Scientist: The target is a PRC-barrel domain-containing protein from Actinomycetes: MEATDGRIGSIDEANEDADARYLVVDTGPWIFGKKVLLPAGTVARVDHLDRVVHVDRTRDQVKESPAFDSDHFAHPEYRERVGSYYSESYRQQ

The starting design is a 67-residue minibinder: SIYAGFTKLEDLLNAMDQKGFNRQQRILKREIERAFAAGRLTEAEYKENMLFVAAYRLRFDEVKANQ

The predicted pose of the binder on its target:
């Protein structure tokens, strides 16, 4: 998974529900093993050949997103906070 | 092959071919499952391939919603 300014991790899970489309990314050593949720709207390009998904946000924007709670992924309140966060953040092109 | 299946899926995404994409997604998922059952993929490879199928679906649906 690549932000506009560098690697942010690898895809850990995907949710394809029409009202809850997102990817979960394992940040590995970057954010000390934390996972982050990225709504489908942040996905700019998928590249199976190079095994990379590109998102249109910076590493800092991803790092500052609402804290991931693995027990509450399905929780509407968490997903709403993440959705609001990314609707306020600036896209990178 | 699985590689060729992803290339076709990407082409159908780029063309925004809903019916073709849906069919190819099914075909590709079945191909990945058969390869795993036959021992041609490790569990990690199986999971990664399925995650990329999901990523292409997410991208397709997002582009469609913005039309």
């Amino acid at each position: 998974m690549e932000a506009t300014d560098g690697r942010i991790g690898s895809i850990d899970e995907a949710n394809e529900d029409a009202d809850a489309r997102y990817l979960v990314v394992d940040t590995g050593p970057w954010i000390f093993g934390k996972k982050v949720l990225l709504p489908a709207g942040t996905v700019a390009r998928v590249d199976h050949l190079d095994r990379v998904v590109h998102v249109d946000r910076t590493r800092d924007q991803v790092k500052e997103s609402p804290a991931f709670d693995s027990d509450h992924f399905a929780h509407p309140e968490y997903r709403e906070r993440v959705g609001s966060y990314y609707s306020e953040s600036y896209r990178q092109q | 092959s699985i590689y060729a299946g992803f290339t076709k899926l990407e082409d159908l995404l780029n063309a925004m071919d809903q019916k073709g994409f849906n069919r190819q997604q099914r075909i590709l998922k079945r191909e990945i499952e058969r390869a795993f059952a036959a021992g041609r993929l490790t569990e990690a490879e199986y999971k990664e391939n399925m995650l990329f199928v999901a990523a292409y679906r997410l991208r397709f649906d997002e582009v469609k919603a913005n039309q």

Where do they meet?

Colleague: The binder's third helix lies across a site built largely from strands, including the target's Ile11, Leu23, Val46 and Val53, with Glu16 and Arg21 in nearby loops. Its first helix reaches the target's His48 and Leu49. All structures here are modeled, and every binding effect is a prediction drawn from them.

Scientist: The first step is A54E+Y56F. Is that a predicted gain, a loss, or neutral?

Colleague: A loss. Glu54 brings negative charge close to the target's Glu16. Phe56 still packs against target Val46 and His48, but lacks the hydroxyl that hydrogen-bonds Tyr56 to their backbone. Either could hurt.

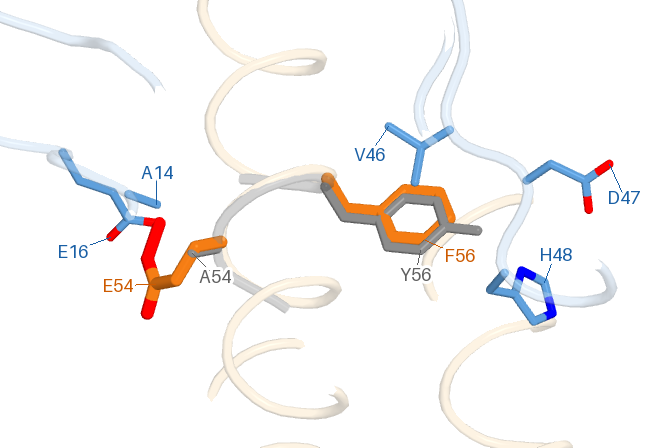
A54E+Y56F near target Glu16, Val46 and His48, with old side chains gray, new ones orange and target residues blue. In every panel, a dashed line is a polar contact in that particular model; only those that persist from model to model count as bonds in the text.

Scientist: Should I expect R59H+D61A to leave binding intact, or change it?

Colleague: Expect it roughly intact. Arg59 hydrogen-bonds to the backbone of target Val43 and Ala44; His59 keeps the Ala44 bond and adds packing against Val43 and Val46. Ala61 touches target Arg21, as Asp61 does. The starting design remains the current lead.

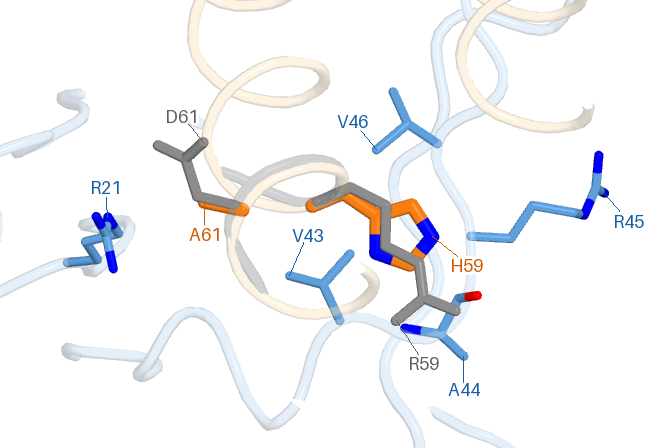
R59H+D61A with target Arg21 and Val43 through Val46.

Scientist: Is predicted binding lower or higher after Y56N+A65I?

Colleague: Lower. The shorter Asn56 touches target Val46 but loses His48 and the backbone hydrogen bonds. That seems the likelier cause, since position 65 only grazes target Arg21 either way.

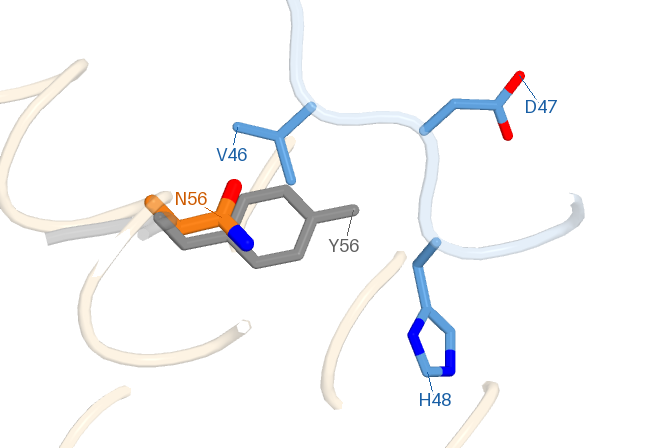
Y56N beside target Val46 and His48.

Scientist: Summarize the predicted consequence of Q25N+F52T.

Colleague: Reduced binding. Phe52 spreads its ring across target Val46, His48, Arg51, Val52 and Val53, while little Thr52 reaches only His48. Asn25, in the second helix, gives up just a marginal touch on target Glu16, so the lost hydrophobic packing probably matters more.

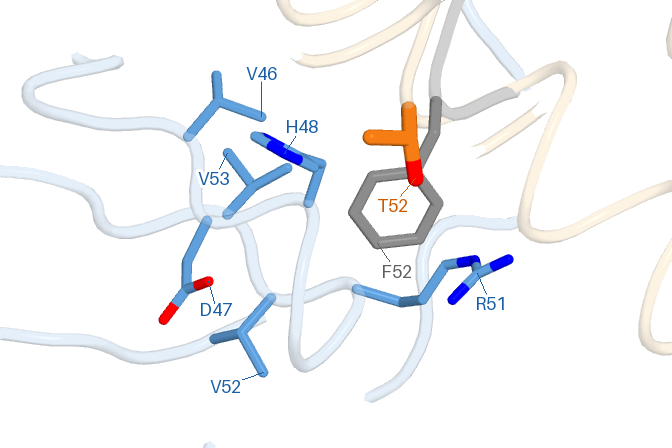
F52T among target Val46, His48, Arg51 and Val53.

Scientist: Does F6Y+A55S loosen the modeled hold on the target?

Colleague: Yes. Tyr6 still meets target His48 and Ser55 still meets target Val46, so the contacts don't explain it. Each adds a hydroxyl, which may be costly to bury without a partner.

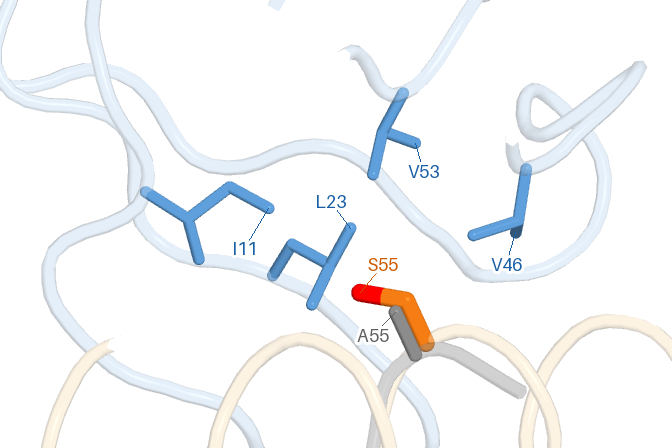
A55S with target Ile11, Leu23, Val46 and Val53.

Scientist: Would the binder bind better or worse after Y3F+A54R?

Colleague: Neither; it should be similar. Phe3 preserves the packing on target Leu49. Arg54 adds a salt bridge to target Glu16 and a hydrogen bond to Ala14's backbone, but the pair shows no net benefit. Exposed salt bridges often earn little against water.

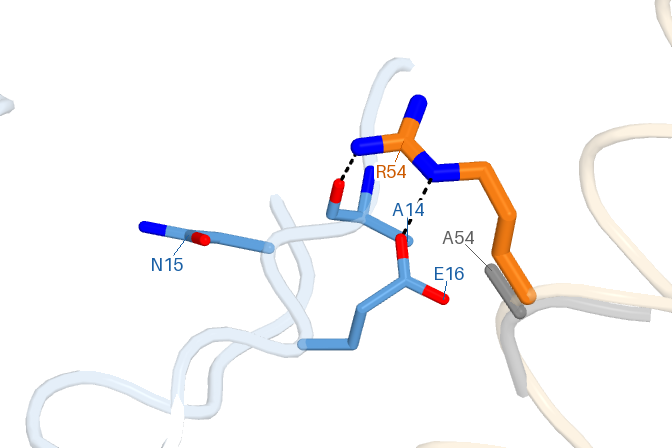
A54R beside target Ala14, Asn15 and Glu16.

Scientist: How would you label Y56E+L58R: gain, loss, or neutral?

Colleague: A large predicted loss, with no reliable binding geometry to inspect. In the current lead, Leu58 sits against target Glu16, Arg21, Leu23 and Ala40. Putting charges there and in place of the Tyr56 ring plausibly disrupts the packing.

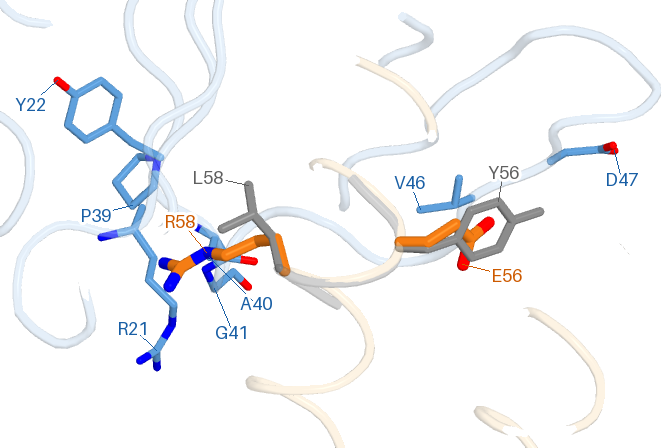
Y56E+L58R overlaid on the earlier design's pose, near target Arg21, Ala40 and Val46.

Scientist: Should I expect F52N+R59Q to change binding?

Colleague: Yes, the prediction is much worse, and the binder's placement becomes uncertain. The pair removes Phe52's broad nonpolar surface and the arginine that bonds to the backbone of target Val43 and Ala44. I can't separate their effects.

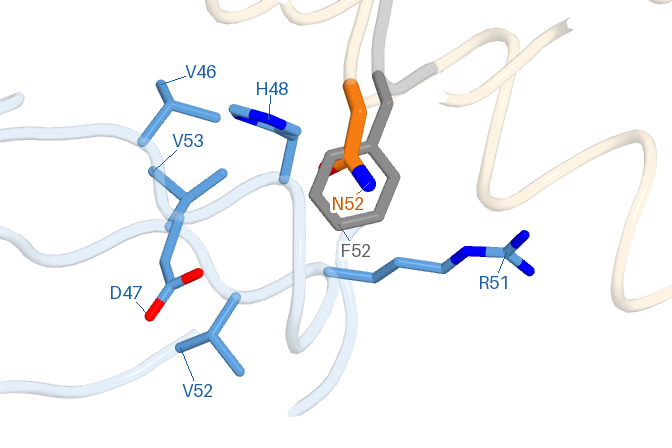
F52N with target Val46, His48, Arg51 and Val53.

Scientist: Does predicted binding rise or fall with F6H+Y56E?

Colleague: It falls sharply, without a trustworthy bound arrangement. Both original rings rest on target His48. Y56E also appears in an earlier large loss, which casts suspicion on a carboxylate here, though it is never tested alone.

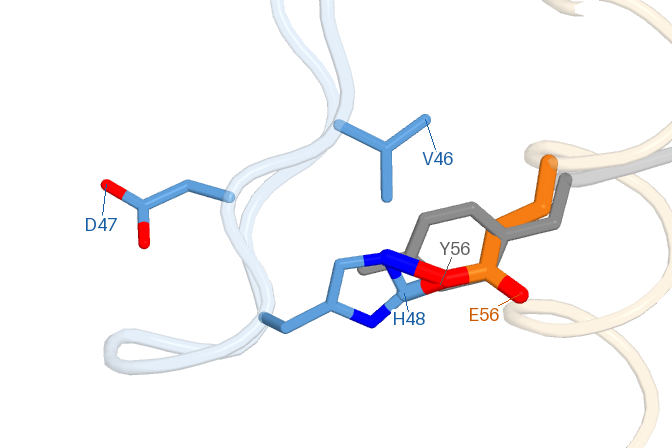
Y56E near target Val46, Asp47 and His48.

Scientist: What is the predicted consequence of L51M+E62P?

Colleague: Weaker binding. Met51 keeps Leu51's contacts with target Ile11 and Glu13 but misses Asp12. Pro62 forfeits Glu62's salt bridge to target Arg21 and hardly reaches Ala40 and Gly41. Proline may also distort the helix, which would fit the binder's Arg59 losing its hydrogen bond to target Val43.

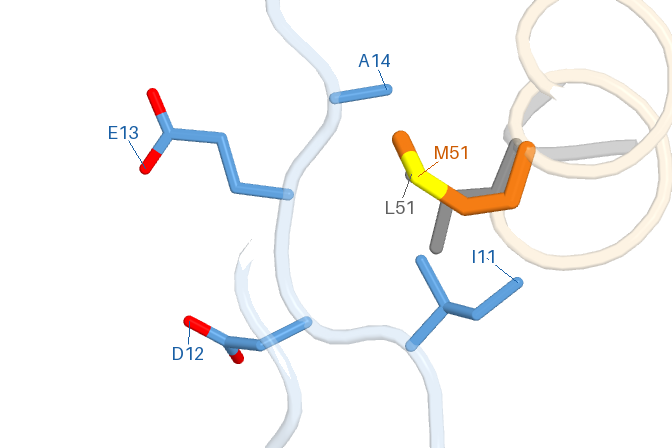
L51M along target Ile11 through Ala14.

Scientist: Does Y56L+L58K reduce the modeled hold?

Colleague: Yes, greatly, and no dependable complex emerges. Leu56 cannot make the tyrosine's hydrogen bonds, and Lys58 would bring charge toward target Leu23 and Ala40. Both are plausible causes.

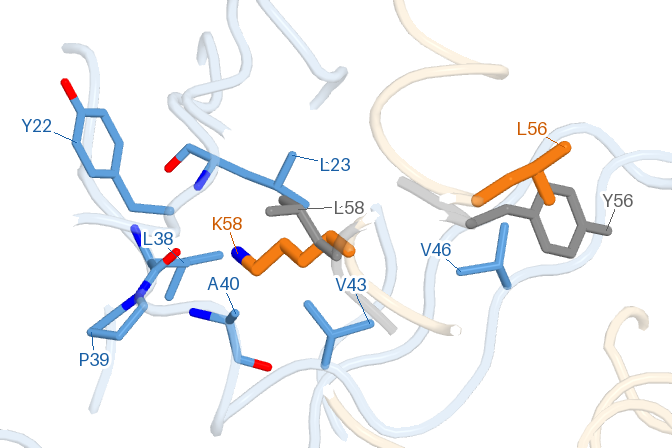
Y56L+L58K overlaid on the earlier design's pose, near target Leu23, Ala40 and Val46.

Scientist: Would binding be better or worse with R59M+E62R?

Colleague: Worse, by prediction. Met59 shifts onto target Arg45 and Val46, without backbone hydrogen bonds. Arg62 trades the salt bridge with target Arg21 for one with target Asp56 and bonds to the backbone of Gly41 and Val43. The new contacts apparently don't repay the old.

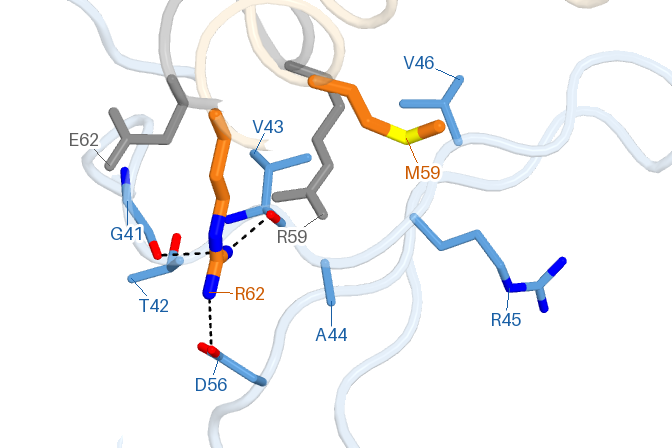
R59M+E62R with target Gly41 through Val46 and Asp56.

Scientist: Is T7H+R59H a gain, a loss, or neutral?

Colleague: A predicted gain, and it becomes the current lead. His59 exchanges arginine's backbone hydrogen bonds for packing across target Val43, Ala44 and Val46, while the binder's Asn49 gains a hydrogen bond to target His48. Position 7, in the first helix, has no lasting target contact before or after. R59H is neutral alongside D61A, so neither histidine can take sole credit.

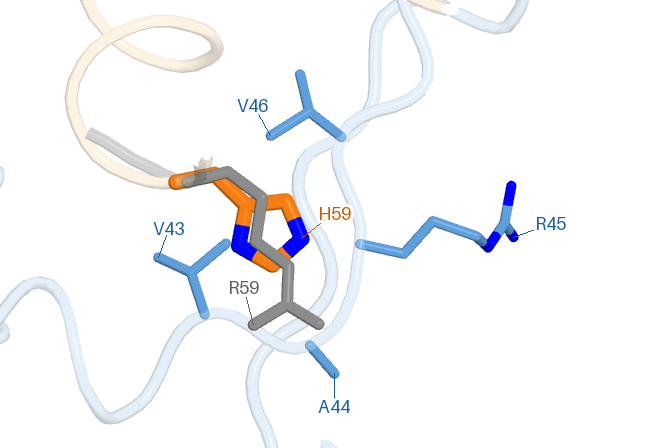
R59H beside target Val43, Ala44 and Val46.

Scientist: On that lead, should E48S+F52L preserve binding or alter it?

Colleague: It should roughly preserve it, so the lead stays. Ser48 replaces a salt bridge to target Arg51 with a hydrogen bond. Leu52 loses target Arg51, Val52 and Val53 but retains Val46 and His48. Unlike threonine or asparagine, leucine may supply enough nonpolar bulk.

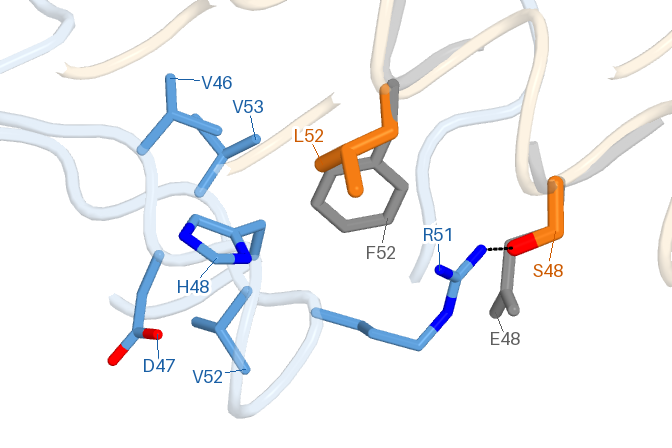
E48S+F52L with target Val46, His48 and Arg51.

Scientist: Is predicted binding lower or higher after Y3I+A54I?

Colleague: Essentially the same, and neither mutation is kept. Ile3 lets go of target Leu49, while Ile54 adds target Ala14 to its Glu16 contact. The salt bridge to target Arg21 passes from the binder's Glu62 to Asp61. These shifts may offset one another.

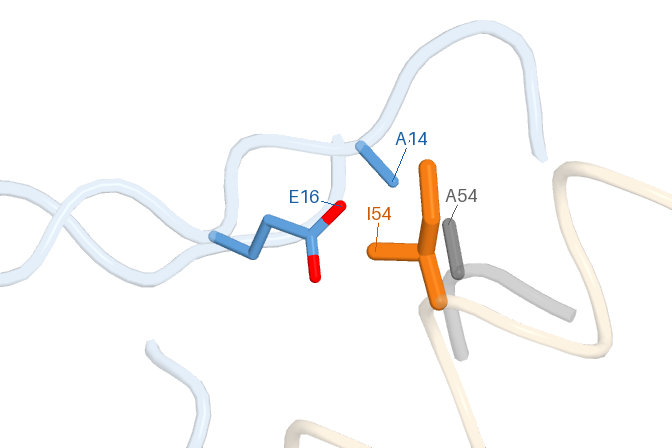
A54I next to target Ala14 and Glu16.

Scientist: Sum up the prediction for A54S+L58I.

Colleague: Enhanced binding, making this the current lead. Ser54 adds a hydrogen bond to target Glu16. Ile58 keeps target Glu16 and Leu23, leaves Arg21, and picks up Ala14, Asn15 and Ala40. Its branching may fit this patch better, though the serine could equally contribute.

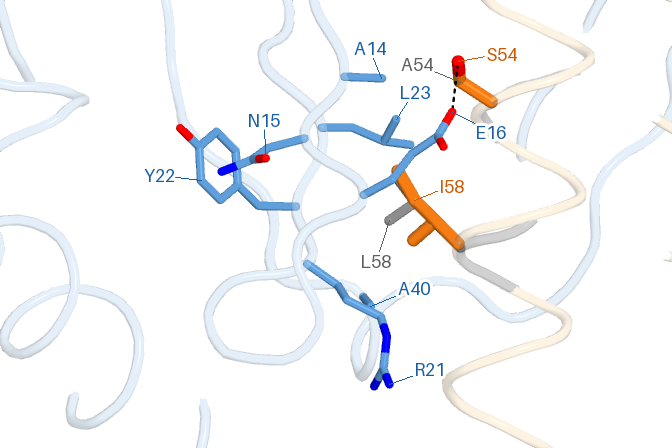
A54S+L58I with target Ala14, Asn15, Glu16, Leu23 and Ala40.

Scientist: Does Q25L+E62L weaken the modeled hold?

Colleague: Yes, by a lot. Leu62 touches only target Gly41, losing Ala40 and the Arg21 salt bridge, and Leu25 loses a faint contact with target Glu16. The binder's Asp61 takes over the bridge, but its Ile58 slips off target Ala14 and Asn15, so the damage may extend along the helix.

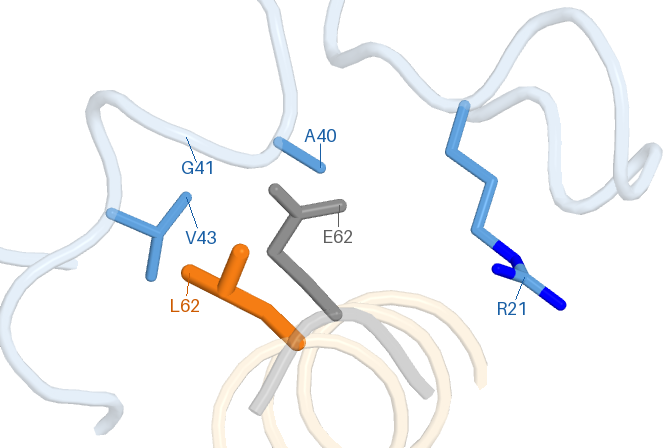
E62L near target Arg21, Ala40 and Gly41.

Scientist: Would the binder do better or worse after E10P+I58V?

Colleague: Worse, the prediction says. Val58, a carbon smaller, keeps target Glu16 and Ala40 but loses Ala14, Asn15 and Leu23, suggesting an underfilled site. Pro10 drops a slight touch on target Val46 and could also disturb the first helix.

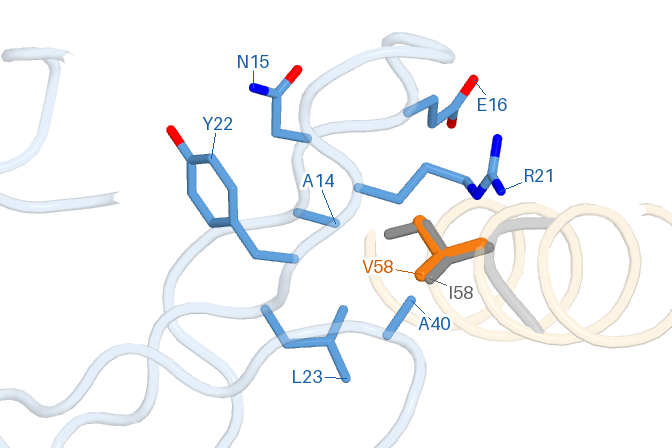
I58V with target Ala14, Glu16, Leu23 and Ala40.

Scientist: Which design is best overall?

Colleague: The one carrying T7H+A54S+L58I+R59H, predicted to bind far better than the start, with a confidently modeled interface: SIYAGFHKLEDLLNAMDQKGFNRQQRILKREIERAFAAGRLTEAEYKENMLFVSAYRIHFDEVKANQ

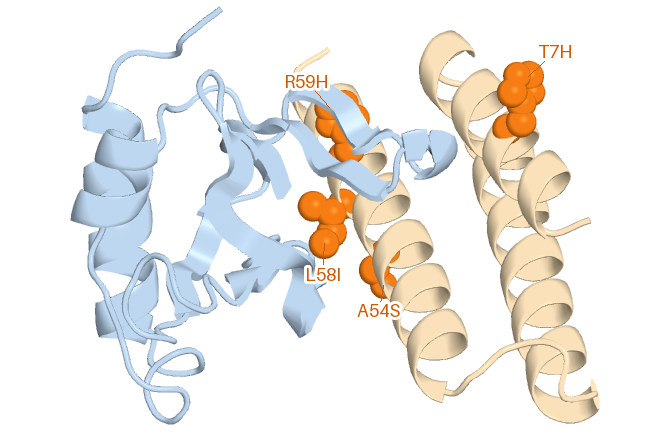
The final complex, with the target pale blue, the binder pale orange and side chains that differ from the start as orange spheres.

Scientist: So what does this target want from a binder?

Colleague: The predictions favor a third helix anchored by binder positions 52, 56 and 58. Position 52 suits a bulky hydrophobe, phenylalanine or leucine, against target Val46 and His48. Position 56 suits tyrosine, whose ring packs on those residues while its hydroxyl bonds to their backbone. Position 58 suits isoleucine or leucine against target Leu23.

Around those anchors, they favor Ser54 by target Glu16, His59 over target Val43 and Val46, and Glu62 facing target Arg21, while keeping the binder's Phe6, Leu51 and Ala55. Binder positions 3, 48 and 61 look more forgiving.

They disfavor small polar residues at 52, replacing Tyr56 or Glu62, charge or reduced bulk at 58, an acid at 54, and prolines within helices. Every mutation comes paired with another, so each of these preferences is an inference.